The target is the preprotein translocase subunit SecB from an unclassified Thauera.

Target sequence: MLSLQSIYLRGGAMEMNEGFHPNLPGIRMLPLFRNADCKCSCNTTQLQAEDGAEQTLHWCQFISRFQFVYVRPKEDGSQHEEDEIETHRLASITAEIAAVYNLSGDALPDAETLHHWASNNVLLHTWPYWREYCHNTLLRMGLPVTMIPLISLAPPQGQDAAAE

Starting minibinder sequence: MSDEKRKLTIIVNGKKTEYEVTKEEAMKLVREAFKKYGGEPYSYNFRSAMRIMKAMLDDGMDEIKIFFDPDGNGKFDPPLLTFYNRER

Co-folded model of the target and the binder:
């Protein structure tokens, strides 16, 4: 059994291109959202209580990585190639949001069990933190707020936990 | 509105394929791409990506790009999902 122990911002960055000011007149910018693979690690930690008793803590950490970017549109209106996103970047917000779960059993779960559980839980638990971080960071940067959309669980019958 | 088409670009090791597809067609194509190029079939990242993509498409994003780098030669951690709102 996994229980949520904490969610925290493990890493964060906000950047603005050197020649960009939030109040430049006439500047056009396009919002884009990016996400990369979530990293998972499961660990066992030996702890010693104040009375000298040894305790074993089993825990898993999932690190979700999200990015929001404002980019300058290309002069010809064409879509940005991946390397052009950086060269057209006006501003970016990057977040690594960690979710830590304590395990109630004596053994770490196998990879399939963990990934099945994570597919139903980790994104749901971390997405609101990304939404809040992105929203408030845009405000602090003086940039227009683009709303990160809400998510909900998909109907479970269409979800294949053992998908090939 | 439910049949509105949007641009989907699937990039595998730098080779891109472009589609003009409905939301349902985009979800199907990306699911198939994950099976071919996304690594472990039970990966959290596969299921998480599909949920994010559904949320973005439901919110009205009209351009989607997904990058796979099964050879491990790219600059980005694959799979990388990118969503755009085009100007109207």
């Amino acid at each position: 059994m996994l229980s949520l122990q904490s969610i925290y911002l493990r890493g964060g960055a906000m950047e603005m291109n050197e020649g960009f000011h939030p109040n430049l007149p006439g500047i056009r910018m396009l919002p884009l959202f990016r996400n990369a693979d979530c990293k998972c690690s499961c660990n066992t930690t030996q702890l010693q209580a104040e009375d000298g008793a040894e305790q074993t803590l089993h825990w898993c950490q999932f690190i979700s990585r999200f990015q929001f970017v404002y980019v300058r549109p290309k002069e010809d209106g064409s879509q940005h190639e991946e390397d052009e996103i950086e060269t057209h970047r006006l501003a970016s917000i990057t977040a690594e949001i960690a979710a830590v779960y304590n395990l109630s059993g004596d053994a770490l779960p196998d990879a399939e069990t963990l990934h099945h559980w994570a597919s139903n839980n980790v994104l749901l638990h971390t997405w609101p933190y990304w939404r809040e971080y992105c929203h408030n960071t845009l405000l602090r940067m003086g940039l227009p707020v683009t709303m990160i959309p809400l998510i909900s669980l998909a109907p479970p019958q269409g979800q294949d936990a053992a998908a090939e | 509105m439910s049949d509105e088409k949007r641009k989907l670009t699937i990039i595998v090791n730098g080779k891109k394929t472009e589609y003009e597809v409905t939301k349902e067609e985009a979800m199907k194509l990306v699911r198939e791409a994950f099976k071919k190029y996304g690594g472990e079939p039970y990966s959290y990242n596969f299921r998480s990506a599909m949920r994010i993509m559904k949320a973005m498409l439901d919110d009205g994003m009209d351009e989607i790009k997904i990058f796979f780098d099964p050879d491990g030669n790219g600059k980005f951690d694959p799979p990388l999902l990118t969503f755009y709102n085009r100007e109207r």

Every structure and every effect on binding described here is a computed prediction, and none has been measured.

Trial 1. What happens when the binder takes R47→K and S48→L in helix 2, with K65→F in strand 3?

Prediction: Predicted affinity is far lower, and the starting design remains the parent. In the parent, R47 rests against target S119, S48 grazes target L123, and K65 lies against target Q79 while hydrogen-bonding to the backbone of target H80. The variant cannot be placed reliably on the target, so there are no new contacts to show which change is responsible.

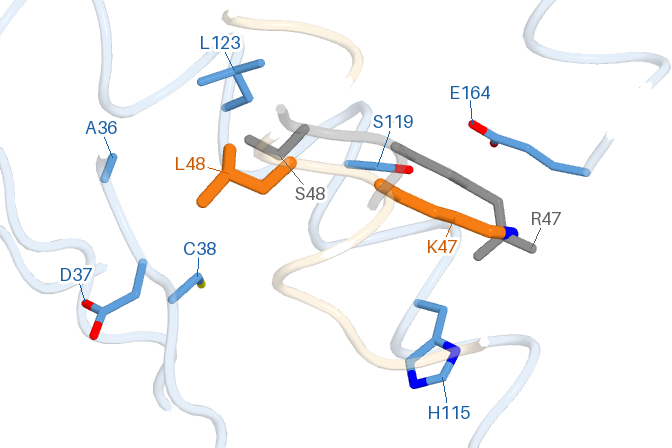
R47→K and S48→L near target S119 and L123, with old side chains in gray, new ones in orange and target residues in blue. Here and below, any dashes link polar atoms that lie close in one sampled model; the discussion ignores those that don't recur across predictions.

Trial 2. How does the binder fare with M61→E in a loop?

Prediction: It ranks worse. The methionine sits against target F33, whereas the glutamate finds no lasting partner. A charged group is probably a poor substitute beside this aromatic ring, even though binder N85 gains a backbone hydrogen bond with target P31.

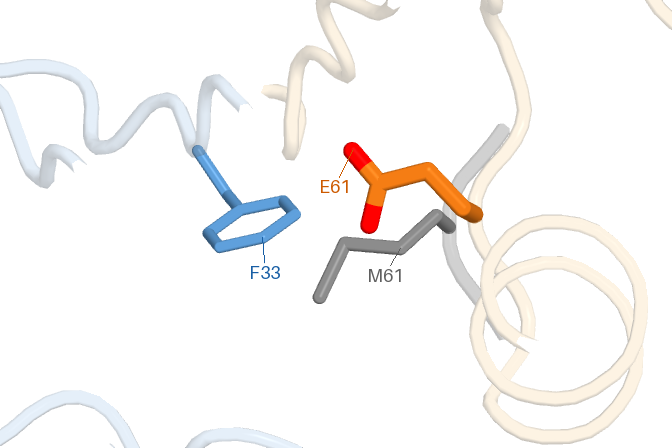
M61→E beside target F33.

Trial 3. What do R47→K and M56→F in the binder's helix 2 do together with F83→P in strand 4?

Prediction: They are predicted to be strongly deleterious, leaving no trustworthy model of the complex. In the parent, R47 meets target S119, M56 nestles among target F33, W127 and P149, and F83 both leans on F33 and pairs with its backbone. Proline lacks a backbone NH and could disrupt that pairing, but no change is tested alone.

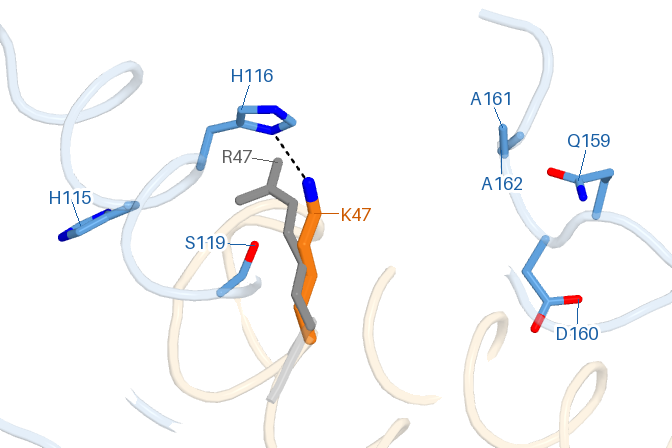
R47→K near target H115, H116 and S119.

Trial 4. What is the effect of D77→Y in a binder loop?

Prediction: The variant comes out behind in the prediction. The aspartate forms a salt bridge with target R65, while the tyrosine makes no consistent contact. Binder R47 picks up a salt bridge with target E164. The contacts cannot tell whether the missing charge or the bulky ring is the cause.

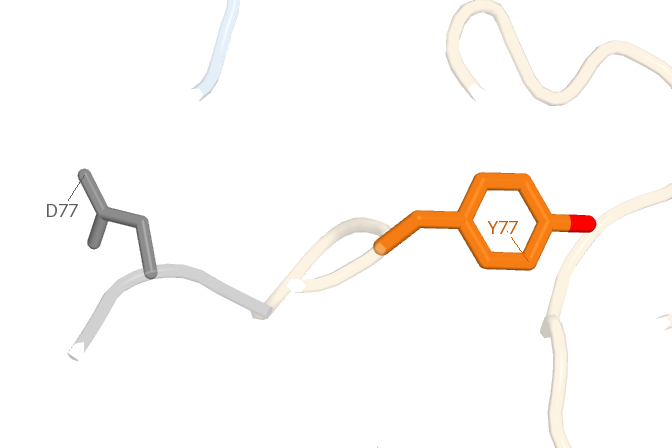
D77→Y, with the old binder laid onto the new pose and no target residue close enough to draw.

Trial 5. Does P79→S, in the same binder loop, make a difference?

Prediction: It is predicted to be neutral, and the parent is kept. Proline only brushes target N35, A36 and D37, and serine still brushes N35 and A36, so the ring seems to contribute little. Binder R51 loses its hydrogen bond to target N120 at no apparent cost.

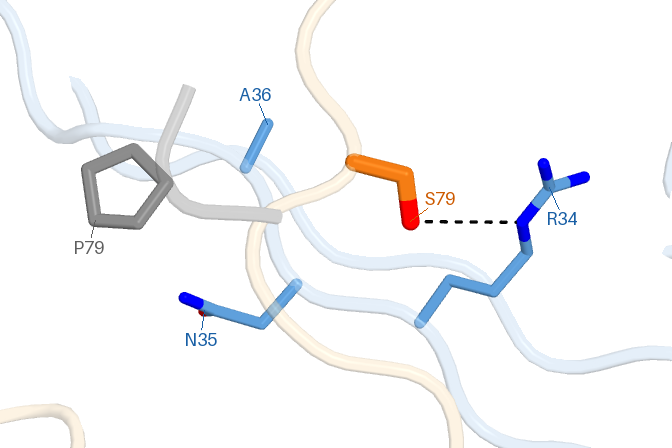
P79→S near target R34, N35 and A36, with the old binder laid onto the new pose.

Trial 6. How does the binder respond to I52→L in helix 2 and E87→K near its C-terminus?

Prediction: Predicted affinity is lower. Isoleucine lies against target L123 and W127; leucine keeps W127 but trades L123 for target N35, and binder R51 also leaves L123. E87's faint contact with target L30 disappears with lysine. Looser packing around L123 is a plausible cause, though either change could contribute.

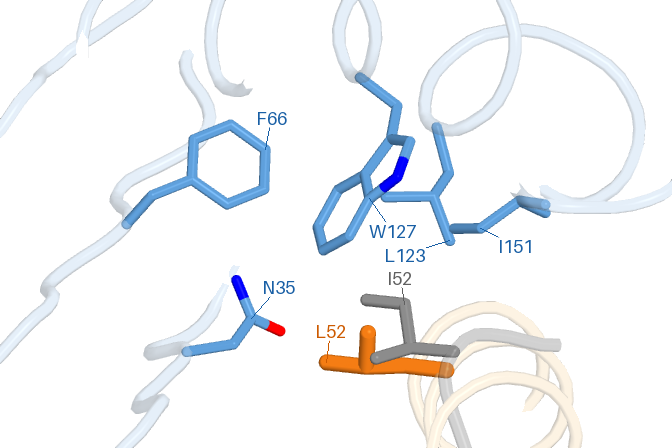
I52→L among target N35, L123 and W127.

Trial 7. What comes of E18→K in the binder's strand 2, with Y42→M and D77→A in loops?

Prediction: The design ranks about the same, so the parent stays. Position 18 shifts a glancing contact from target Q79 to E81, and position 42 gives up light contacts around target E112 and H115. Alanine at 77 only skims target D37 and cannot bridge to target R65. Unless the other changes compensate, that salt bridge is dispensable, and its loss alone would not explain the tyrosine result.

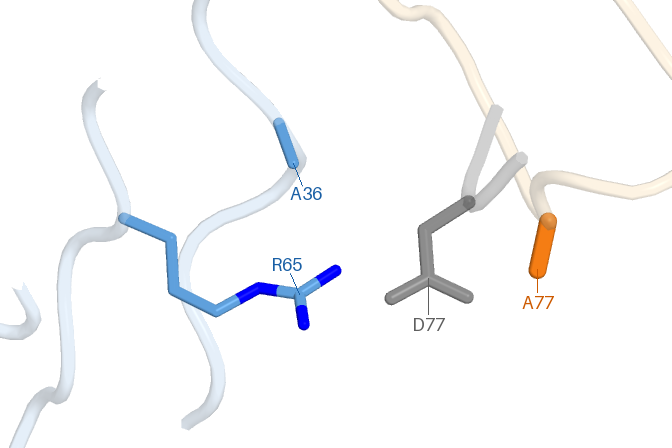
D77→A near target A36 and R65.

Trial 8. What does M56→T do by itself in the binder's helix 2?

Prediction: It falls far behind in the prediction, and no dependable binding arrangement emerges. Methionine's long, flexible side chain reaches target F33, W127 and P149. Threonine is shorter, polar and branched near the backbone, which probably suits both this hydrophobic patch and the helix poorly.

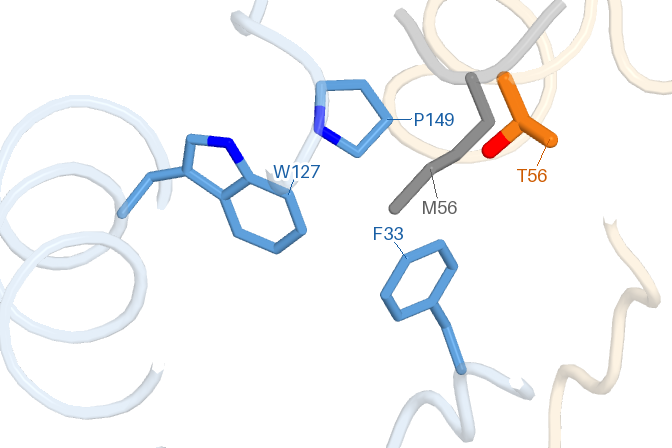
M56→T by target F33, W127 and P149.

Trial 9. How does K65→R in the binder's strand 3 compare with the parent?

Prediction: Predicted affinity is higher, and this variant becomes the parent. Arginine keeps lysine's hydrogen bond to the backbone of target H80 but no longer lies against target Q79. Elsewhere, binder E87 settles against target R28. Arginine's broad, positive end may suit the acidic stretch around target E81 and E82, although the contacts do not clearly explain the gain.

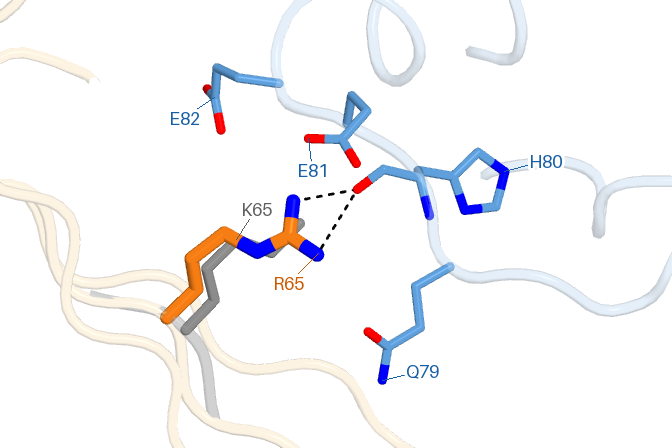
K65→R beside target Q79, H80, E81 and E82.

Trial 10. What follows from Y44→D in the binder's helix 2?

Prediction: The change is predicted to be deleterious. The tyrosine ring spans target C38, A118, S119 and V122, while aspartate reaches only S119. A small, charged residue probably leaves this largely nonpolar site underfilled, and a new hydrogen bond from binder R51 to the backbone of target A154 does not make up for it.

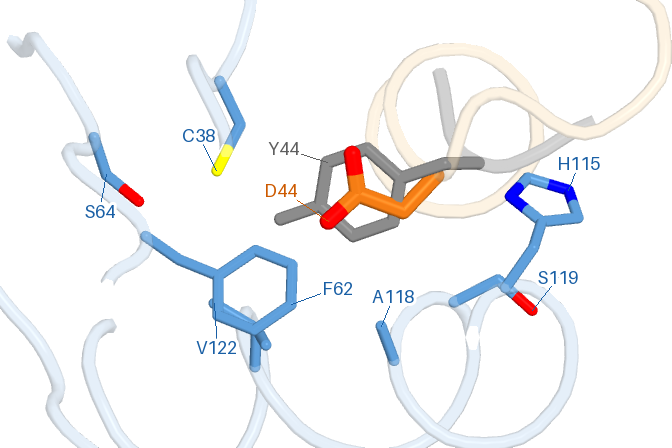
Y44→D among target C38, A118, S119 and V122.

Trial 11. How does the binder's I52→L in helix 2 fare without an accompanying change?

Prediction: It ranks worse than the parent. Here isoleucine contacts target N35, L123 and W127, and leucine again lets go of L123. Binder A55 also parts from target P149, and binder E87 from target R28. The two side chains have the same size, so the position of the branch appears to matter.

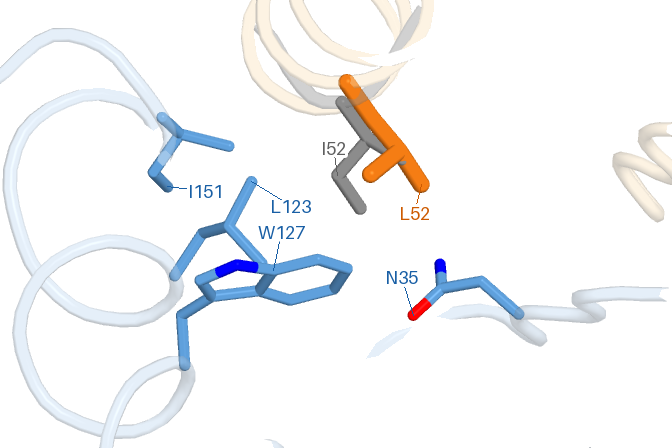
I52→L near target N35, L123, W127 and I151.

Trial 12. What if the binder carries K16→Y in strand 2 and R47→A in helix 2?

Prediction: The pair comes out behind in the prediction. K16's salt bridge with target E81 gives way to a faint tyrosine contact with target E82, while alanine at 47 still touches target S119. Binder R51 and R86 gain hydrogen bonds to the target's backbone, but binder E87 loses its salt bridge with target R28. Removing positive charges near acidic target residues may be costly, though the changes cannot be separated.

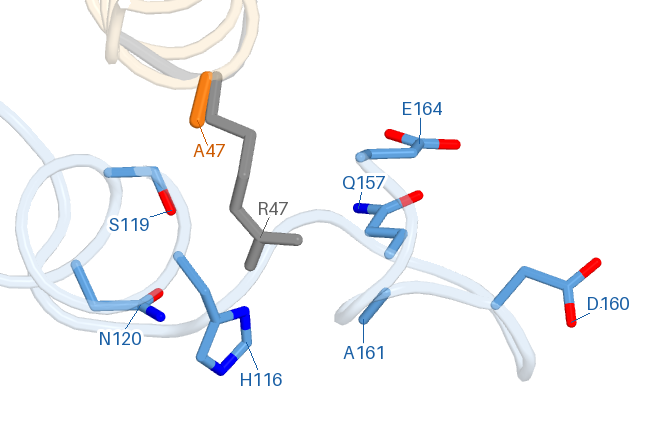
R47→A near target H116, S119 and N120.

Trial 13. What is the result of M56→G in the binder's helix 2 with Y84→T in strand 4?

Prediction: Predicted affinity is lower. Glycine abandons target F33 and W127 and scarcely reaches P149. Threonine at 84 stays against target L32, but hydrogen-bonds to the target's backbone at P31 instead of H80. The emptied hydrophobic patch is a likely cost. The contacts do not explain why this pair suffers less than M56→T did in the earlier parent.

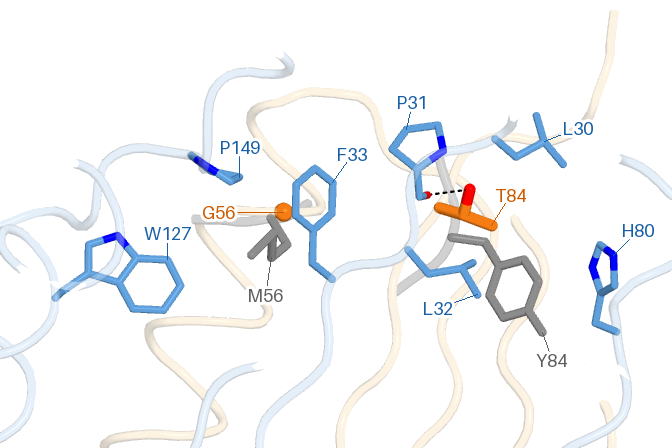
Y84→T and M56→G near target P31, L32, F33, H80, W127 and P149.

Trial 14. How do E63→D in the binder's strand 3 and the loop changes F76→M and D77→E play out?

Prediction: Together they are predicted to be neutral and are not carried forward. Aspartate at 63 preserves the hydrogen bond to target Q79, and neither residue at 76 engages the target consistently. The longer glutamate at 77 moves its salt bridge from target R65 to target K39, again suggesting that the original partner is optional.

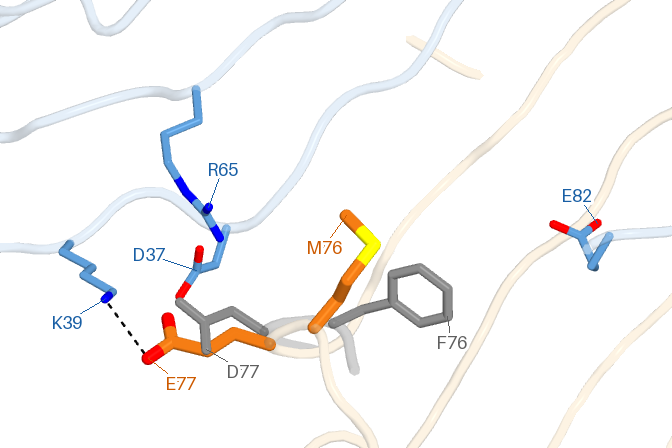
D77→E and F76→M near target D37, K39, R65 and E82.

Trial 15. What happens with S43→D and N85→G, both in binder loops?

Prediction: The pair ranks better and gives the new parent. Serine at 43 grazes target H115 and S119, and aspartate only H115. Glycine at 85 keeps the backbone hydrogen bond with target P31 but loses the side-chain contact. In strand 4, binder L80 now meets target N35 and binder T82 hydrogen-bonds to target R34. Glycine's flexibility might help that strand settle, but neither change can be credited alone.

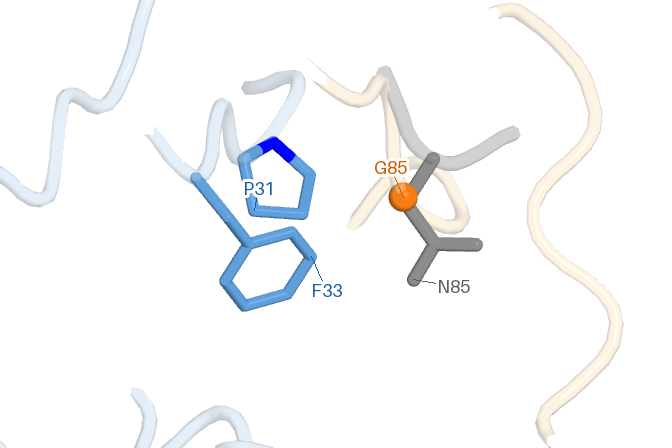
N85→G beside target P31 and F33.

Trial 16. What about Y44→F in the binder's helix 2, E63→K in strand 3 and R86→K in the C-terminal loop?

Prediction: The variant comes out ahead in the prediction and takes over as parent. Phenylalanine retains the contacts with target C38, H115, A118 and S119, exchanges target V122 for C40 and F62, and adds a hydrogen bond from its backbone to H115. Positions 63 and 86 stay peripheral, near target Q79 and P31 respectively, while binder R65 gains a salt bridge with target E81. A ring without a hydroxyl may fit its site better, and removing E63's negative charge may help near the acidic loop, but the effects are not isolated.

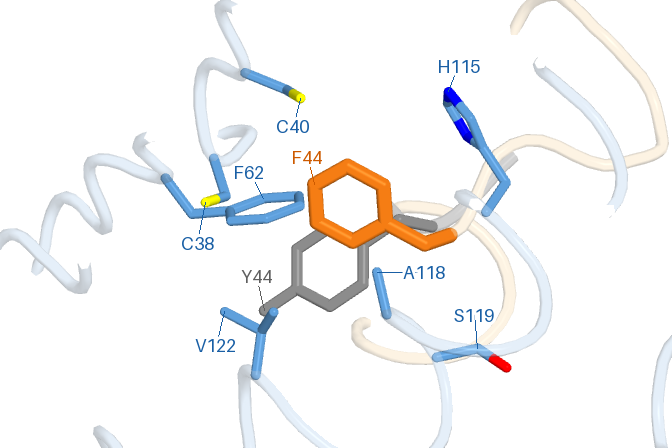
Y44→F among target C38, C40, F62, H115, A118 and V122.

Trial 17. How do L80→S and F83→Y, both in the binder's strand 4, affect the design?

Prediction: They are predicted to be deleterious, so the parent stands. Leucine lies along target R34, whereas serine only brushes target N35 and A36. Tyrosine at 83 keeps both the backbone pairing and the side-chain contact with target F33. The lost leucine contact is the more visible difference, though the added hydroxyl could also carry a cost.

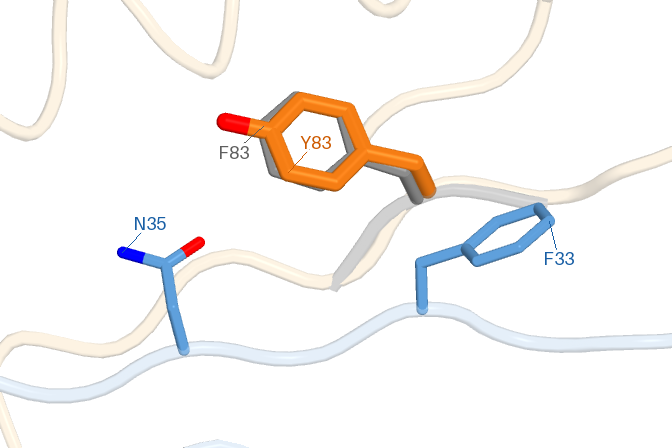
F83→Y near target F33 and N35.

The best design overall comes from trial 16 and ranks far better than the start, with a confidently predicted interface. It carries S43→D, Y44→F, E63→K, K65→R, N85→G and R86→K.

Final sequence: MSDEKRKLTIIVNGKKTEYEVTKEEAMKLVREAFKKYGGEPYDFNFRSAMRIMKAMLDDGMDKIRIFFDPDGNGKFDPPLLTFYGKER

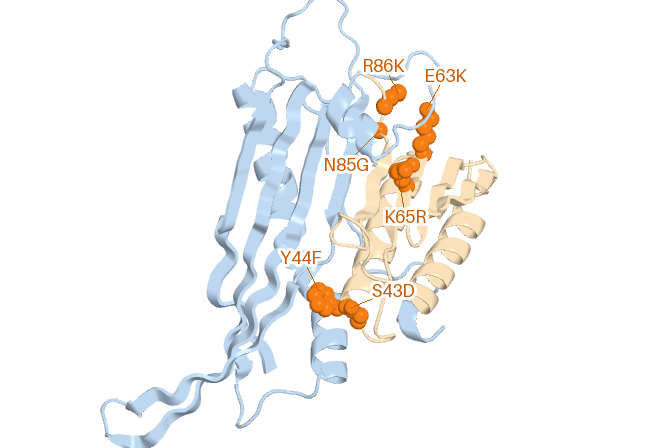
The final complex, with the target in pale blue, the binder in pale orange and the side chains that differ from the start as orange spheres.

Against this target, the predictions favor a binder that combines a hydrophobic helix face with a paired strand. The helix does best with an aromatic ring at 44 beside target C38, F62 and A118, isoleucine at 52 against target L123 and W127, and methionine at 56 among target F33, W127 and P149. A nearby methionine at binder position 61 also covers F33. Binder residues 81, 83 and 85 pair with the backbone of target N35, F33 and P31, and the favored design keeps L80, F83 and Y84 along that strand. Near target E81, the predictions prefer arginine to lysine at binder position 65, and the best design retains lysine at 16.

The predictions disfavor aspartate at binder position 44, leucine at 52, threonine at 56, glutamate at 61 and tyrosine at 77. Proline at 83, serine at 80 and replacements of K16 or R47 are also suspect, though they are tested only in combination. Binder position 79 tolerates serine, and position 77 appears to accept alanine or glutamate.